Designing an antibody Fv against a Sphingomonadales SgcJ/EcaC family oxidoreductase

The target oxidoreductase, possibly one domain of it: MRMFSPCWAVIPAAIVFTSPCGAASTGEIASAKVRQAAAAMDAAWDRADPAAMAALFADEATIQAGPNSVLEGRAAIHAFFKRDFDTRPALLRHVSELRRVDMITPDLALVDKVVRIEQQDSEGRWEALRTFLNATIMKRVTGVWKVRAVRAHVIPN

The starting Fv: VH: QVQLQQSGAEVKKPGESLKISCKGSGYTFTNHYIGWVRQMPGKGLEWMGIIDPDDSDTRYSPSFQGQVTISADKSISTAYMQWSSLKASDTAMYYCARHLFTKKKKKKKKSSGNRIIWGQGTMVTVSS VL: DIQMTQSPSTLSASVGDRVTITCRASQSFIVVVAWYQQKPGKAPKLLIYQNTKLASGVPSRFSGSESGTEFTLTISSLQPDDFATYYCQQLMKYPFTFGQGTKLEIK

Folding the sequences together gives this model.
Amino acid sequence: MRMFSPCWAVIPAAIVFTSPCGAASTGEIASAKVRQAAAAMDAAWDRADPAAMAALFADEATIQAGPNSVLEGRAAIHAFFKRDFDTRPALLRHVSELRRVDMITPDLALVDKVVRIEQQDSEGRWEALRTFLNATIMKRVTGVWKVRAVRAHVIPN
Amino acid sequence: QVQLQQSGAEVKKPGESLKISCKGSGYTFTNHYIGWVRQMPGKGLEWMGIIDPDDSDTRYSPSFQGQVTISADKSISTAYMQWSSLKASDTAMYYCARHLFTKKKKKKKKSSGNRIIWGQGTMVTVSS
Amino acid sequence: DIQMTQSPSTLSASVGDRVTITCRASQSFIVVVAWYQQKPGKAPKLLIYQNTKLASGVPSRFSGSESGTEFTLTISSLQPDDFATYYCQQLMKYPFTFGQGTKLEIK
């Protein structure tokens, strides 16, 4: 759910605790930063850049895509994407569609997204090979939004 | 139409060299990867490696790295597998196969799509 | 490497039976599976590609399905021509490993 606050300026000179004039709400700014982080993930994946990919995760982050497979910590995540990118033979892209950004606290967000891994067909059109429904926890770390946890579920294309 | 035609059966002695071929026809050869598969007598299928015939970028299964050489000559639409010194344990059927994914994104009507095509196989027998 | 664990190794069935063969991938990320039929002395024949898509010329009694890391080939009503060995293969990460095969025999 997104909310926009109209600009209003009320500045009593001596005792001002009012909202800033012309500023988006804290929730709107955080939501925009979360969306920017998701776009950065698509770009890093598409470049096959495991260091850029890992940098998007918090130190203690986890990824799970099945009942018995958990990547724990940024180092394991980096190693996983390095192998994944080294072993993929096809021209692929990673496409995120954010469905919902729920701000749980000012520093913690639940993000629902649909991720498609796509390839080009012989006519240059992109077709989905796999589609995931991802529940993603985002955490603000020293002013930067990082992925704290991903739980990925395969869904029909 | 789309075909992978492999060279004929081979009977060899240990220590001899061998190069077998896989010729593609009915499609643009450089648009598709070519993979190689071993099947030992009475056993299952084993993936050996793959080549991009356009630039000869080649990847091997760890089990076969250093054991064979995969190559291609795109001017005659042919991929190869080569042994420098055959062993009796190399006795097997060898298949080439066109990979499921295309590597090109050009708008060409001649592509047969993303279908895997198998060669007929080459039997290699190595005995003393 | 992605291991493909295929079951059963041997399956006995009668003409008209519904049969199911399963492959389980050791990893659940991007896995694209093909299914093949192989008769003695012949090259494998593609049945199913991209997990669920029926290859051209393959009878509609063959179907593929997927759930998580599990991939399934189903023959809805077994015909005499269907007695063969079946293999799955994953096709997204090197090495492109095969399942060990399922021999489908007449009961």
């Amino acid at each position: 759910m997104r909310m926009f606050s109209p600009c209003w300026a009320v500045i009593p000179a001596a005792i001002v605790f009012t909202s800033p004039c012309g500023a988006a709400s804290t929730g709107e700014i955080a939501s925009a930063k979360v969306r920017q982080a998701a776009a950065a993930m698509d770009a890093a994946w598409d470049r096959a850049d495991p260091a850029a990919m890992a940098a998007l995760f918090a130190d203690e982050a986890t990824i799970q895509a099945g009942p018995n497979s958990v990547l724990e910590g940024r180092a394991a995540i980096h190693a996983f994407f390095k192998r994944d990118f080294d072993t993929r033979p096809a021209l692929l892209r990673h496409v995120s569609e954010l469905r919902r950004v729920d701000m749980i606290t000012p520093d913690l967000a639940l993000v629902d997204k649909v991720v498609r891994i796509e390839q080009q067909d012989s006519e240059g059109r992109w077709e989905a090979l796999r589609t995931f429904l991802n529940a993603t926890i985002m955490k603000r770390v020293t002013g930067v939004w990082k992925v704290r946890a991903v739980r990925a579920h395969v869904i029909p294309n | 139409q789309v075909q992978l035609q492999q060279s004929g059966a081979e009977v060899k002695k240990p220590g001899e060299s061998l190069k077998i071929s896989c010729k593609g026809s009915g499609y643009t050869f450089t648009n598709h990867y070519i993979g190689w598969v071993r099947q030992m007598p009475g056993k299952g299928l084993e993936w050996m490696g793959i080549i991009d015939p356009d630039d000869s970028d080649t990847r091997y299964s760890p089990s076969f790295q250093g054991q064979v050489t995969i190559s291609a000559d795109k001017s005659i639409s042919t991929a190869y597998m080569q042994w420098s010194s055959l062993k009796a344990s190399d006795t097997a059927m060898y298949y080439c196969a066109r990979h499921l994914f295309t590597k090109k994104k050009k708008k060409k009507k001649k592509s047969s799509g993303n279908r895997i095509i198998w060669g007929q196989g080459t039997m290699v027998t190595v005995s003393s | 490497d992605i291991q493909m664990t295929q079951s059963p190794s041997t399956l006995s069935a009668s003409v008209g039976d519904r049969v199911t063969i399963t492959c389980r991938a050791s990893q659940s990320f991007i896995v694209v599976v093909a299914w093949y039929q192989q008769k003695p002395g012949k090259a494998p024949k593609l049945l199913i590609y991209q997990n669920t898509k029926l290859a051209s010329g393959v009878p509609s009694r063959f179907s593929g399905s997927e759930s998580g890391t599990e991939f399934t080939l189903t023959i809805s009503s077994l015909q005499p021509d269907d007695f063969a060995t079946y293999y799955c293969q994953q096709l997204m990460k090197y090495p492109f490993t095969f399942g060990q095969g399922t021999k489908l025999e007449i009961k």

The site spans target helix residues Trp45 and Phe80 to Thr87, the Arg88 to Leu92 loop, and strand residues including Ala65, Gln119, Leu129, Arg130 and Phe132. Binder residues carry VH or VL, unprefixed residues are the target's, and numbering is sequential along each chain. All structures and outcomes are computed, not measured. Each candidate is built on and compared with the template, the best design so far, and its edits carry forward only if it becomes the new template.

1. Does VH p.Lys105Arg / VL p.Phe96His disrupt association with the target? Yes, predicted association is disrupted. VL Phe96 rests on Pro89, whereas histidine makes no lasting contact, and VL Tyr94 loses its backbone hydrogen bond with Thr87. VH 105 only grazes the target either way, so losing the ring against proline is the likelier cause.

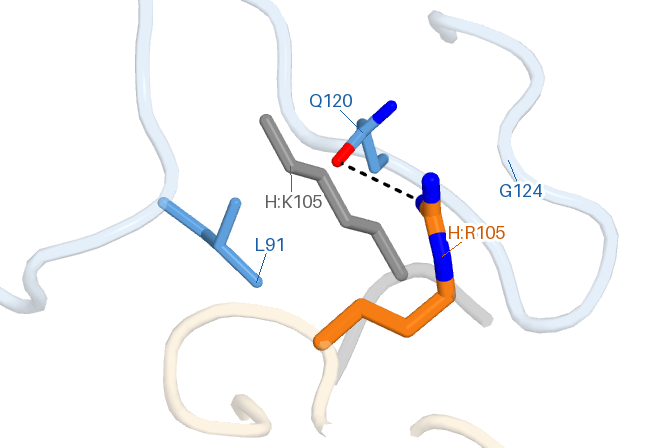
VH p.Lys105Arg, with the old side chain gray, the new one orange, and target Leu91, Gln120 and Gly124 blue. Only one of the repeated predictions is pictured each time, with dashes for its possible hydrogen bonds; only those that persist from model to model count as bonds in the text.

2. How does VH p.Lys104Arg / VH p.Lys107Ser fare against the template? It is predicted to fare about equally. Neither lysine has a stable partner. The arginine lies against Leu91 and the serine brushes Ser122, but these loop contacts apparently add little.

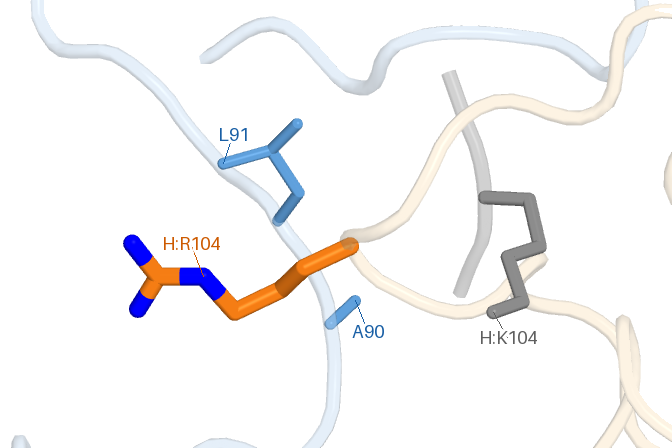
VH p.Lys104Arg with Ala90 and Leu91, the old binder overlaid on the new pose.

3. Is VH p.Phe101Leu / VL p.Phe29Tyr / VL p.Lys93Arg expected to keep, gain or lose binding? It is expected to gain binding and becomes the template. VL Tyr29 gives up Ala65, stays against Phe80 and hydrogen-bonds to Trp45. VL Arg93 keeps the Asp84 salt bridge and adds packing against Asp84 and Thr87. VH 101 leaves Ala90, Gln119 and Leu129, while VH Lys103 settles on Pro89. No single edit can take the credit.

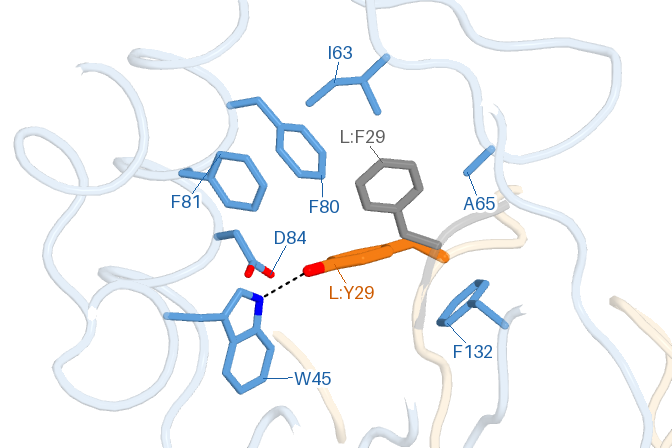
VL p.Phe29Tyr among target residues including Trp45, Ala65 and Phe80.

4. Does VL p.Tyr29Leu disrupt association? Yes, modelled association suffers. Leucine reaches Ala65 but loses the Trp45 hydrogen bond and Phe80 packing. VL Ser28 also loses its bond to the Ala65 backbone, although VL Ile30 gains contact with Arg130. This aromatic patch appears to prefer a ring with a polar tip to a branched aliphatic chain.

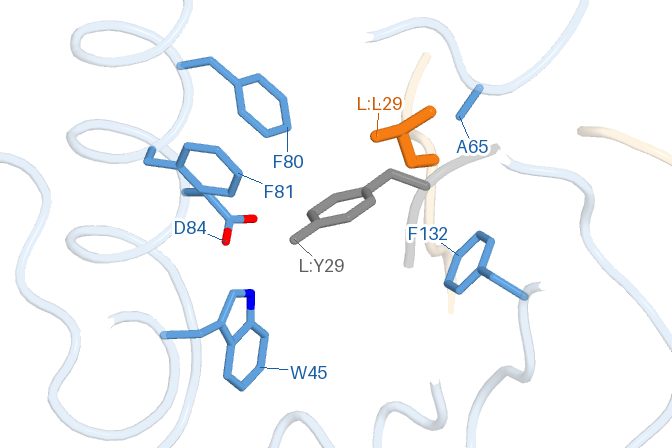
VL p.Tyr29Leu near Trp45, Ala65 and Phe80.

5. How does VH p.Tyr33Trp compare with the template? It fares about equally in the prediction. Both rings lie against Pro89, and tryptophan adds a hydrogen bond to its backbone without evident benefit.

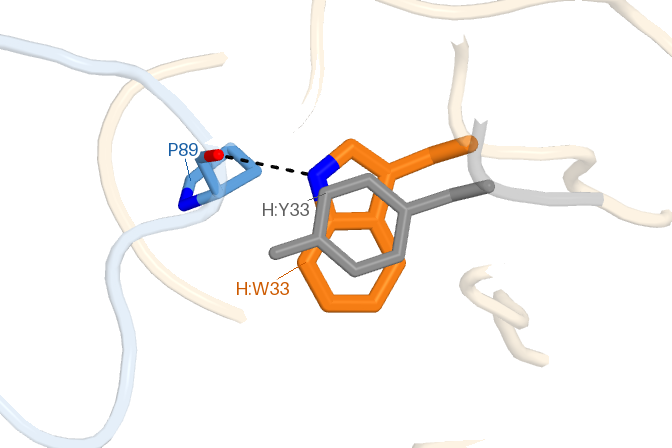
VH p.Tyr33Trp beside Pro89.

6. Should VL p.Tyr29Phe / VL p.Phe96Asn keep, gain or lose binding? It is predicted to lose binding. VL Phe29 contacts Ile63, Ala65 and Phe80 but lacks the hydroxyl that bonds to Trp45, and VL Asn96 lets go of Pro89. The pose shifts, making new contacts elsewhere but taking VH Lys103 off Pro89. Either edit could be responsible.

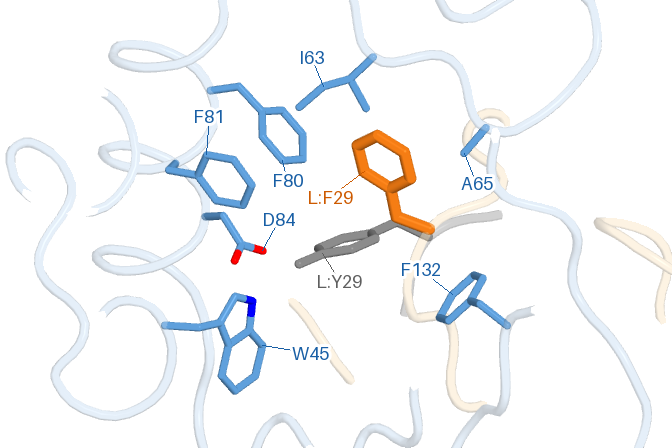
VL p.Tyr29Phe near Trp45, Ile63, Ala65 and Phe80.

7. Is association disrupted by VH p.Arg59Ile / VL p.Met92Leu? Yes, computed association weakens. Isoleucine cannot replace the hydrogen bond from VH Arg59 to the Asp86 backbone. VL Met92 fits against the target's Arg88 and Leu92, which the branched replacement only skims. Both losses plausibly reflect shorter reach, though their costs cannot be separated.

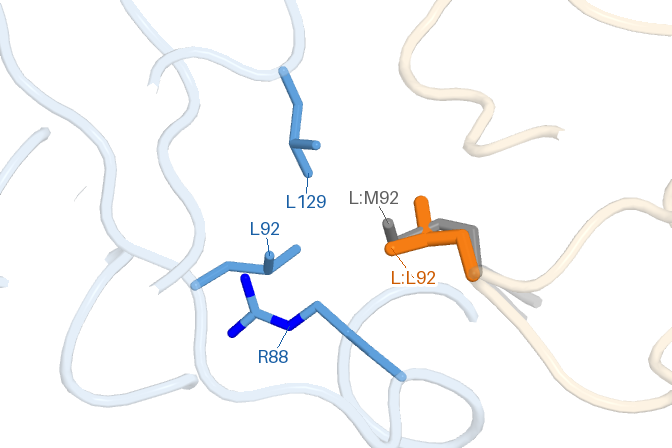
VL p.Met92Leu with target Arg88, Leu92 and Leu129.

8. How does VH p.Tyr33Ile / VH p.Asn114Tyr / VL p.Val32Ile fare? It is modelled as about equal to the template. VH 114 goes from grazing Gln119 to lying along Gln120, Asp121 and Ser122, bonding to the Gln120 backbone. VH Lys103 and VL Gln50 also gain contacts, and VL 32 stays on Leu129. VH Ile33 nearly loses Pro89, so gains and losses may cancel.

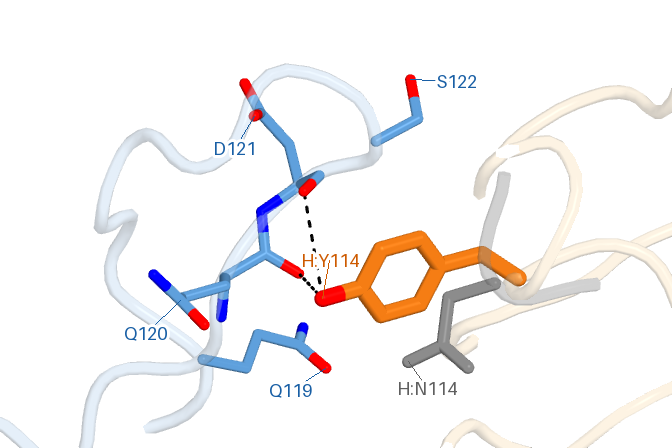
VH p.Asn114Tyr with Gln119, Gln120, Asp121 and Ser122.

9. Is VH p.Lys103Ile / VL p.Gln50Ser likely to keep, gain or lose binding? A loss is predicted. VH 103 comes off Pro89, and VL Ser50 seems too short to keep glutamine's hydrogen bond to Gln119. A new contact between VH Lys104 and Ala90 does not compensate.

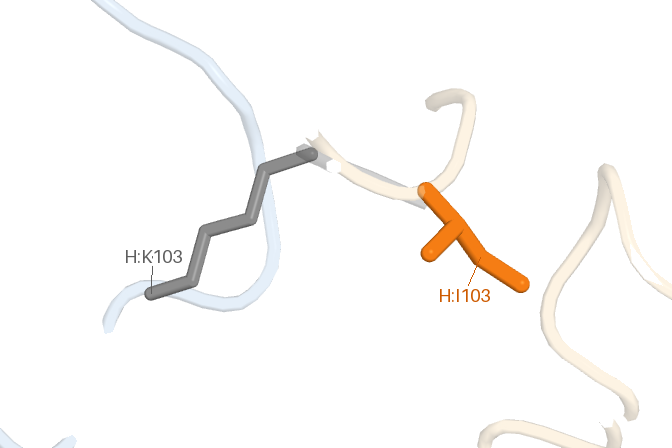
VH p.Lys103Ile, the old binder overlaid on the new pose, with no target residue near enough to draw.

10. Does VH p.Lys109Tyr disrupt association? No, predicted association is essentially unaffected. Lysine has no persistent contact and tyrosine merely brushes Ser122, suggesting a peripheral position.

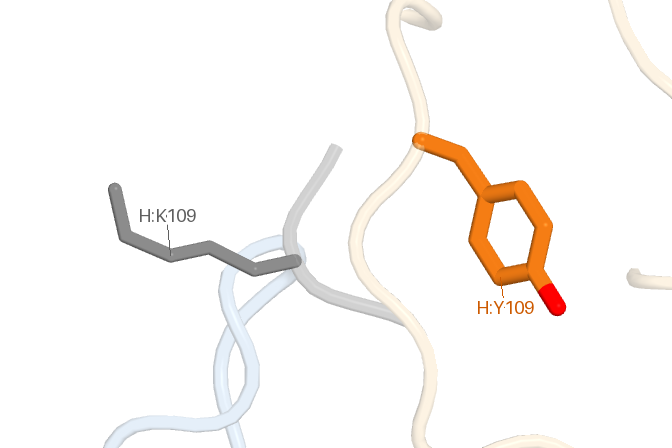
VH p.Lys109Tyr, the old binder overlaid on the new pose, with no target residue in drawing range.

11. How does VL p.Arg93Asn fare against the template? It is predicted to fare better and becomes the template. Arginine packs against Asp84 and Thr87 and forms a salt bridge with Asp84. Asparagine instead hydrogen-bonds to both side chains and to the Asp84 backbone. A compact amide seems to suit this helix better than a long, flexible cation.

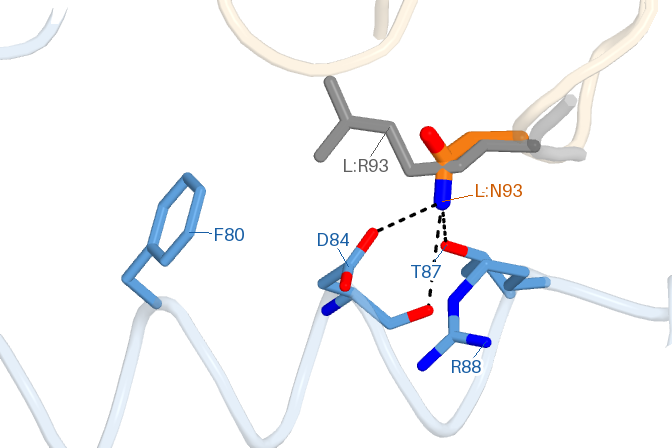
VL p.Arg93Asn with Phe80, Asp84, Thr87 and Arg88.

12. Would VH p.Lys103Arg / VL p.Tyr29Pro / VL p.Asn93Lys keep, gain or lose binding? A large loss is predicted. VL Pro29 touches Phe132 but abandons Trp45 and Phe80, and VL Ser28 loses its bonds to Ala65 and Arg130. VL Lys93 trades asparagine's hydrogen bonds for an Asp84 salt bridge. VH Arg103 leaves Pro89 and bonds to the Phe85 and Arg88 backbones, bringing its positive charge near that of Arg88. Several penalties probably accumulate.

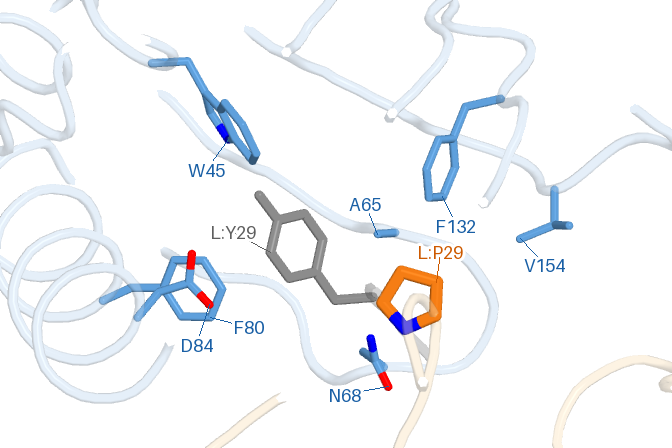
VL p.Tyr29Pro near Trp45, Ala65, Phe80 and Phe132.

13. Does VH p.Lys109Thr / VL p.Asn93Lys disrupt association? Yes, disruption is predicted. VH 109 grazes Ser122 as before, so suspicion falls on VL Lys93, whose salt bridge replaces the hydrogen bonds to Asp84 and Thr87. VL Met92 also loses Arg88, and VL Tyr29 gains contact with Asp84 but loses its backbone bond to Arg130.

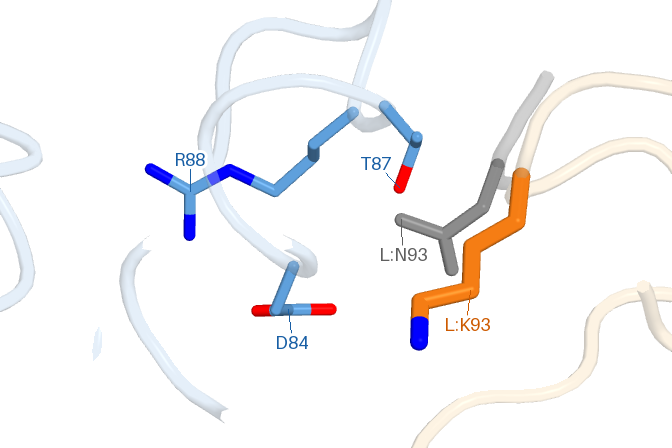
VL p.Asn93Lys with Asp84, Thr87 and Arg88.

14. How does VL p.Ser28Thr / VL p.Asn93Thr compare with the template? This candidate is computed to fare about equally. VL Thr28 keeps the bonds to Ala65 and Arg130 but drops one to Asn68. VL Thr93 rests against Thr87 without asparagine's hydrogen bonds. New bonds from VL Tyr29 to Asp84 and from VH Lys103 to the Arg88 backbone may compensate.

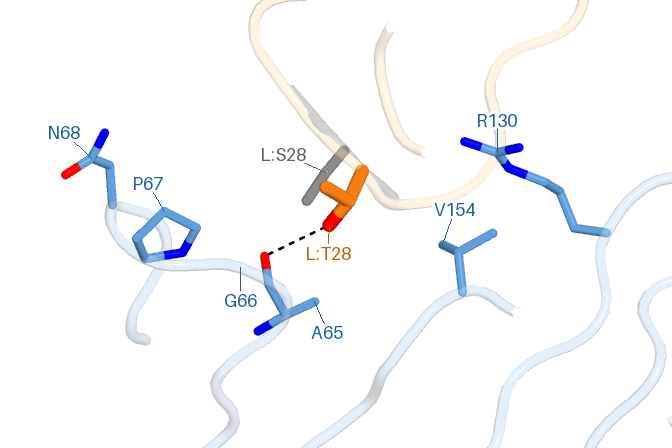
VL p.Ser28Thr near Ala65, Asn68 and Arg130.

15. Is VH p.Tyr33Phe / VH p.Lys106Arg / VL p.Asn93Gln expected to keep, gain or lose binding? It is expected to lose binding. VH 33 still lies on Pro89, and VH 106 remains unengaged. VL Gln93 loses the hydrogen bonds and only skims Arg83, Asp84 and Thr87, suggesting that an extra methylene misplaces the amide.

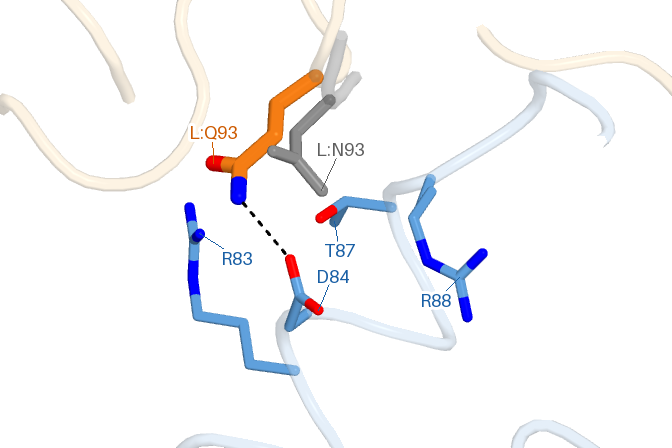
VL p.Asn93Gln with Arg83, Asp84, Thr87 and Arg88.

16. Does VH p.Lys109Ser / VL p.Asn51Trp disrupt association? No, predicted association is promoted, and this candidate becomes the template. VL Trp51 covers Leu129 and Arg130, which asparagine hardly reaches, while VH 109 still only brushes Ser122. The broad indole is the likelier contributor, though it is not tested alone. VH Leu100, VH Lys103 and VL Ile30 gain contacts. VL Ser28 and VL Tyr29 lose their backbone bonds to Arg130, and VL Lys53 its salt bridge with Glu127.

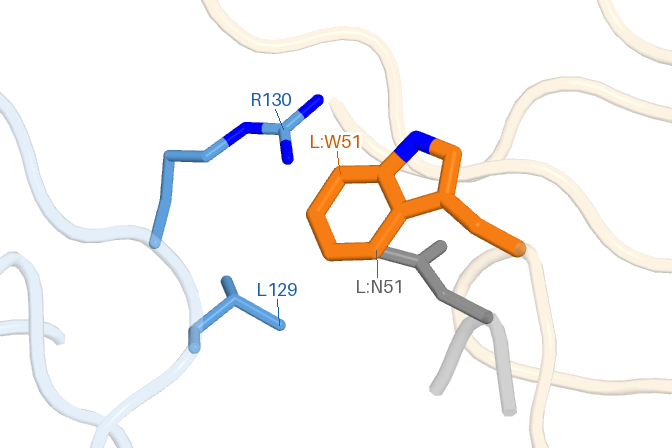
VL p.Asn51Trp with Leu129 and Arg130.

17. How does VH p.Lys103Phe fare against the template? It is predicted to fare worse. Lysine lies along Pro89 and hydrogen-bonds to the Arg88 backbone, whereas phenylalanine contacts Ala90. VH Leu100 loses Ala90, and VH Tyr33 its bond to the Pro89 backbone. A flexible chain with a polar end appears to fit this loop better than a nonpolar ring.

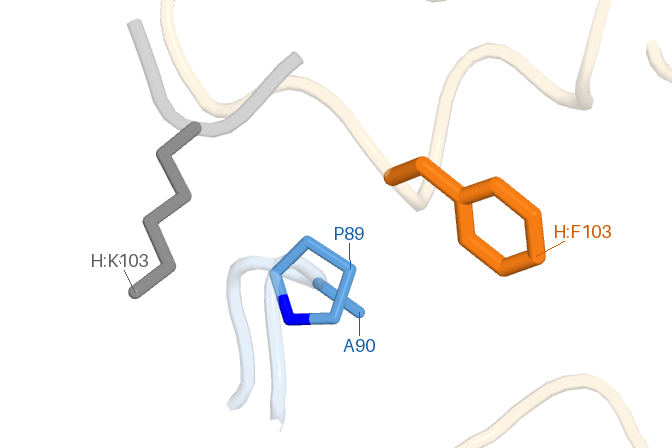
VH p.Lys103Phe with Pro89 and Ala90, the old binder overlaid on the new pose.

Candidate 16 is the best overall, predicted to be far better than the start, with a confidently modelled interface. It carries VH p.Phe101Leu / VH p.Lys109Ser / VL p.Phe29Tyr / VL p.Asn51Trp / VL p.Lys93Asn.

Its sequence: VH: QVQLQQSGAEVKKPGESLKISCKGSGYTFTNHYIGWVRQMPGKGLEWMGIIDPDDSDTRYSPSFQGQVTISADKSISTAYMQWSSLKASDTAMYYCARHLLTKKKKKKSKSSGNRIIWGQGTMVTVSS VL: DIQMTQSPSTLSASVGDRVTITCRASQSYIVVVAWYQQKPGKAPKLLIYQWTKLASGVPSRFSGSESGTEFTLTISSLQPDDFATYYCQQLMNYPFTFGQGTKLEIK

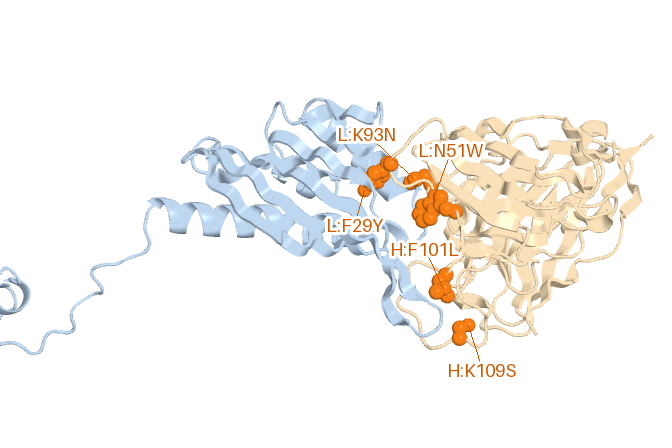
The final complex, with the target pale blue, the binder pale orange and side chains that differ from the start as orange spheres.

The predictions favor an interface carried largely by VL. They prefer tyrosine at VL 29 for Trp45 and Phe80, and a short polar residue at VL 93 for Asp84 and Thr87, where asparagine is retained and threonine appears tolerated. A broad aromatic at VL 51 probably helps over Leu129 and Arg130. Around Pro89 they favor VL Phe96 and VH Lys103, while VH 33 accepts tyrosine or tryptophan. VH Arg59, VL Gln50 and VL Met92 seem worth keeping for their reach, although, like VL Phe96, they are changed only alongside other edits. VL Ile30, VL Glu66 and VL Tyr94 also make contacts but are never varied.

The predictions disfavor leucine or proline at VL 29, long side chains at VL 93 even when they offer a salt bridge, polar replacements at VL 96, and hydrophobic ones at VH 103. Edits at VH 104, VH 107 and VH 109 appear to offer little either way.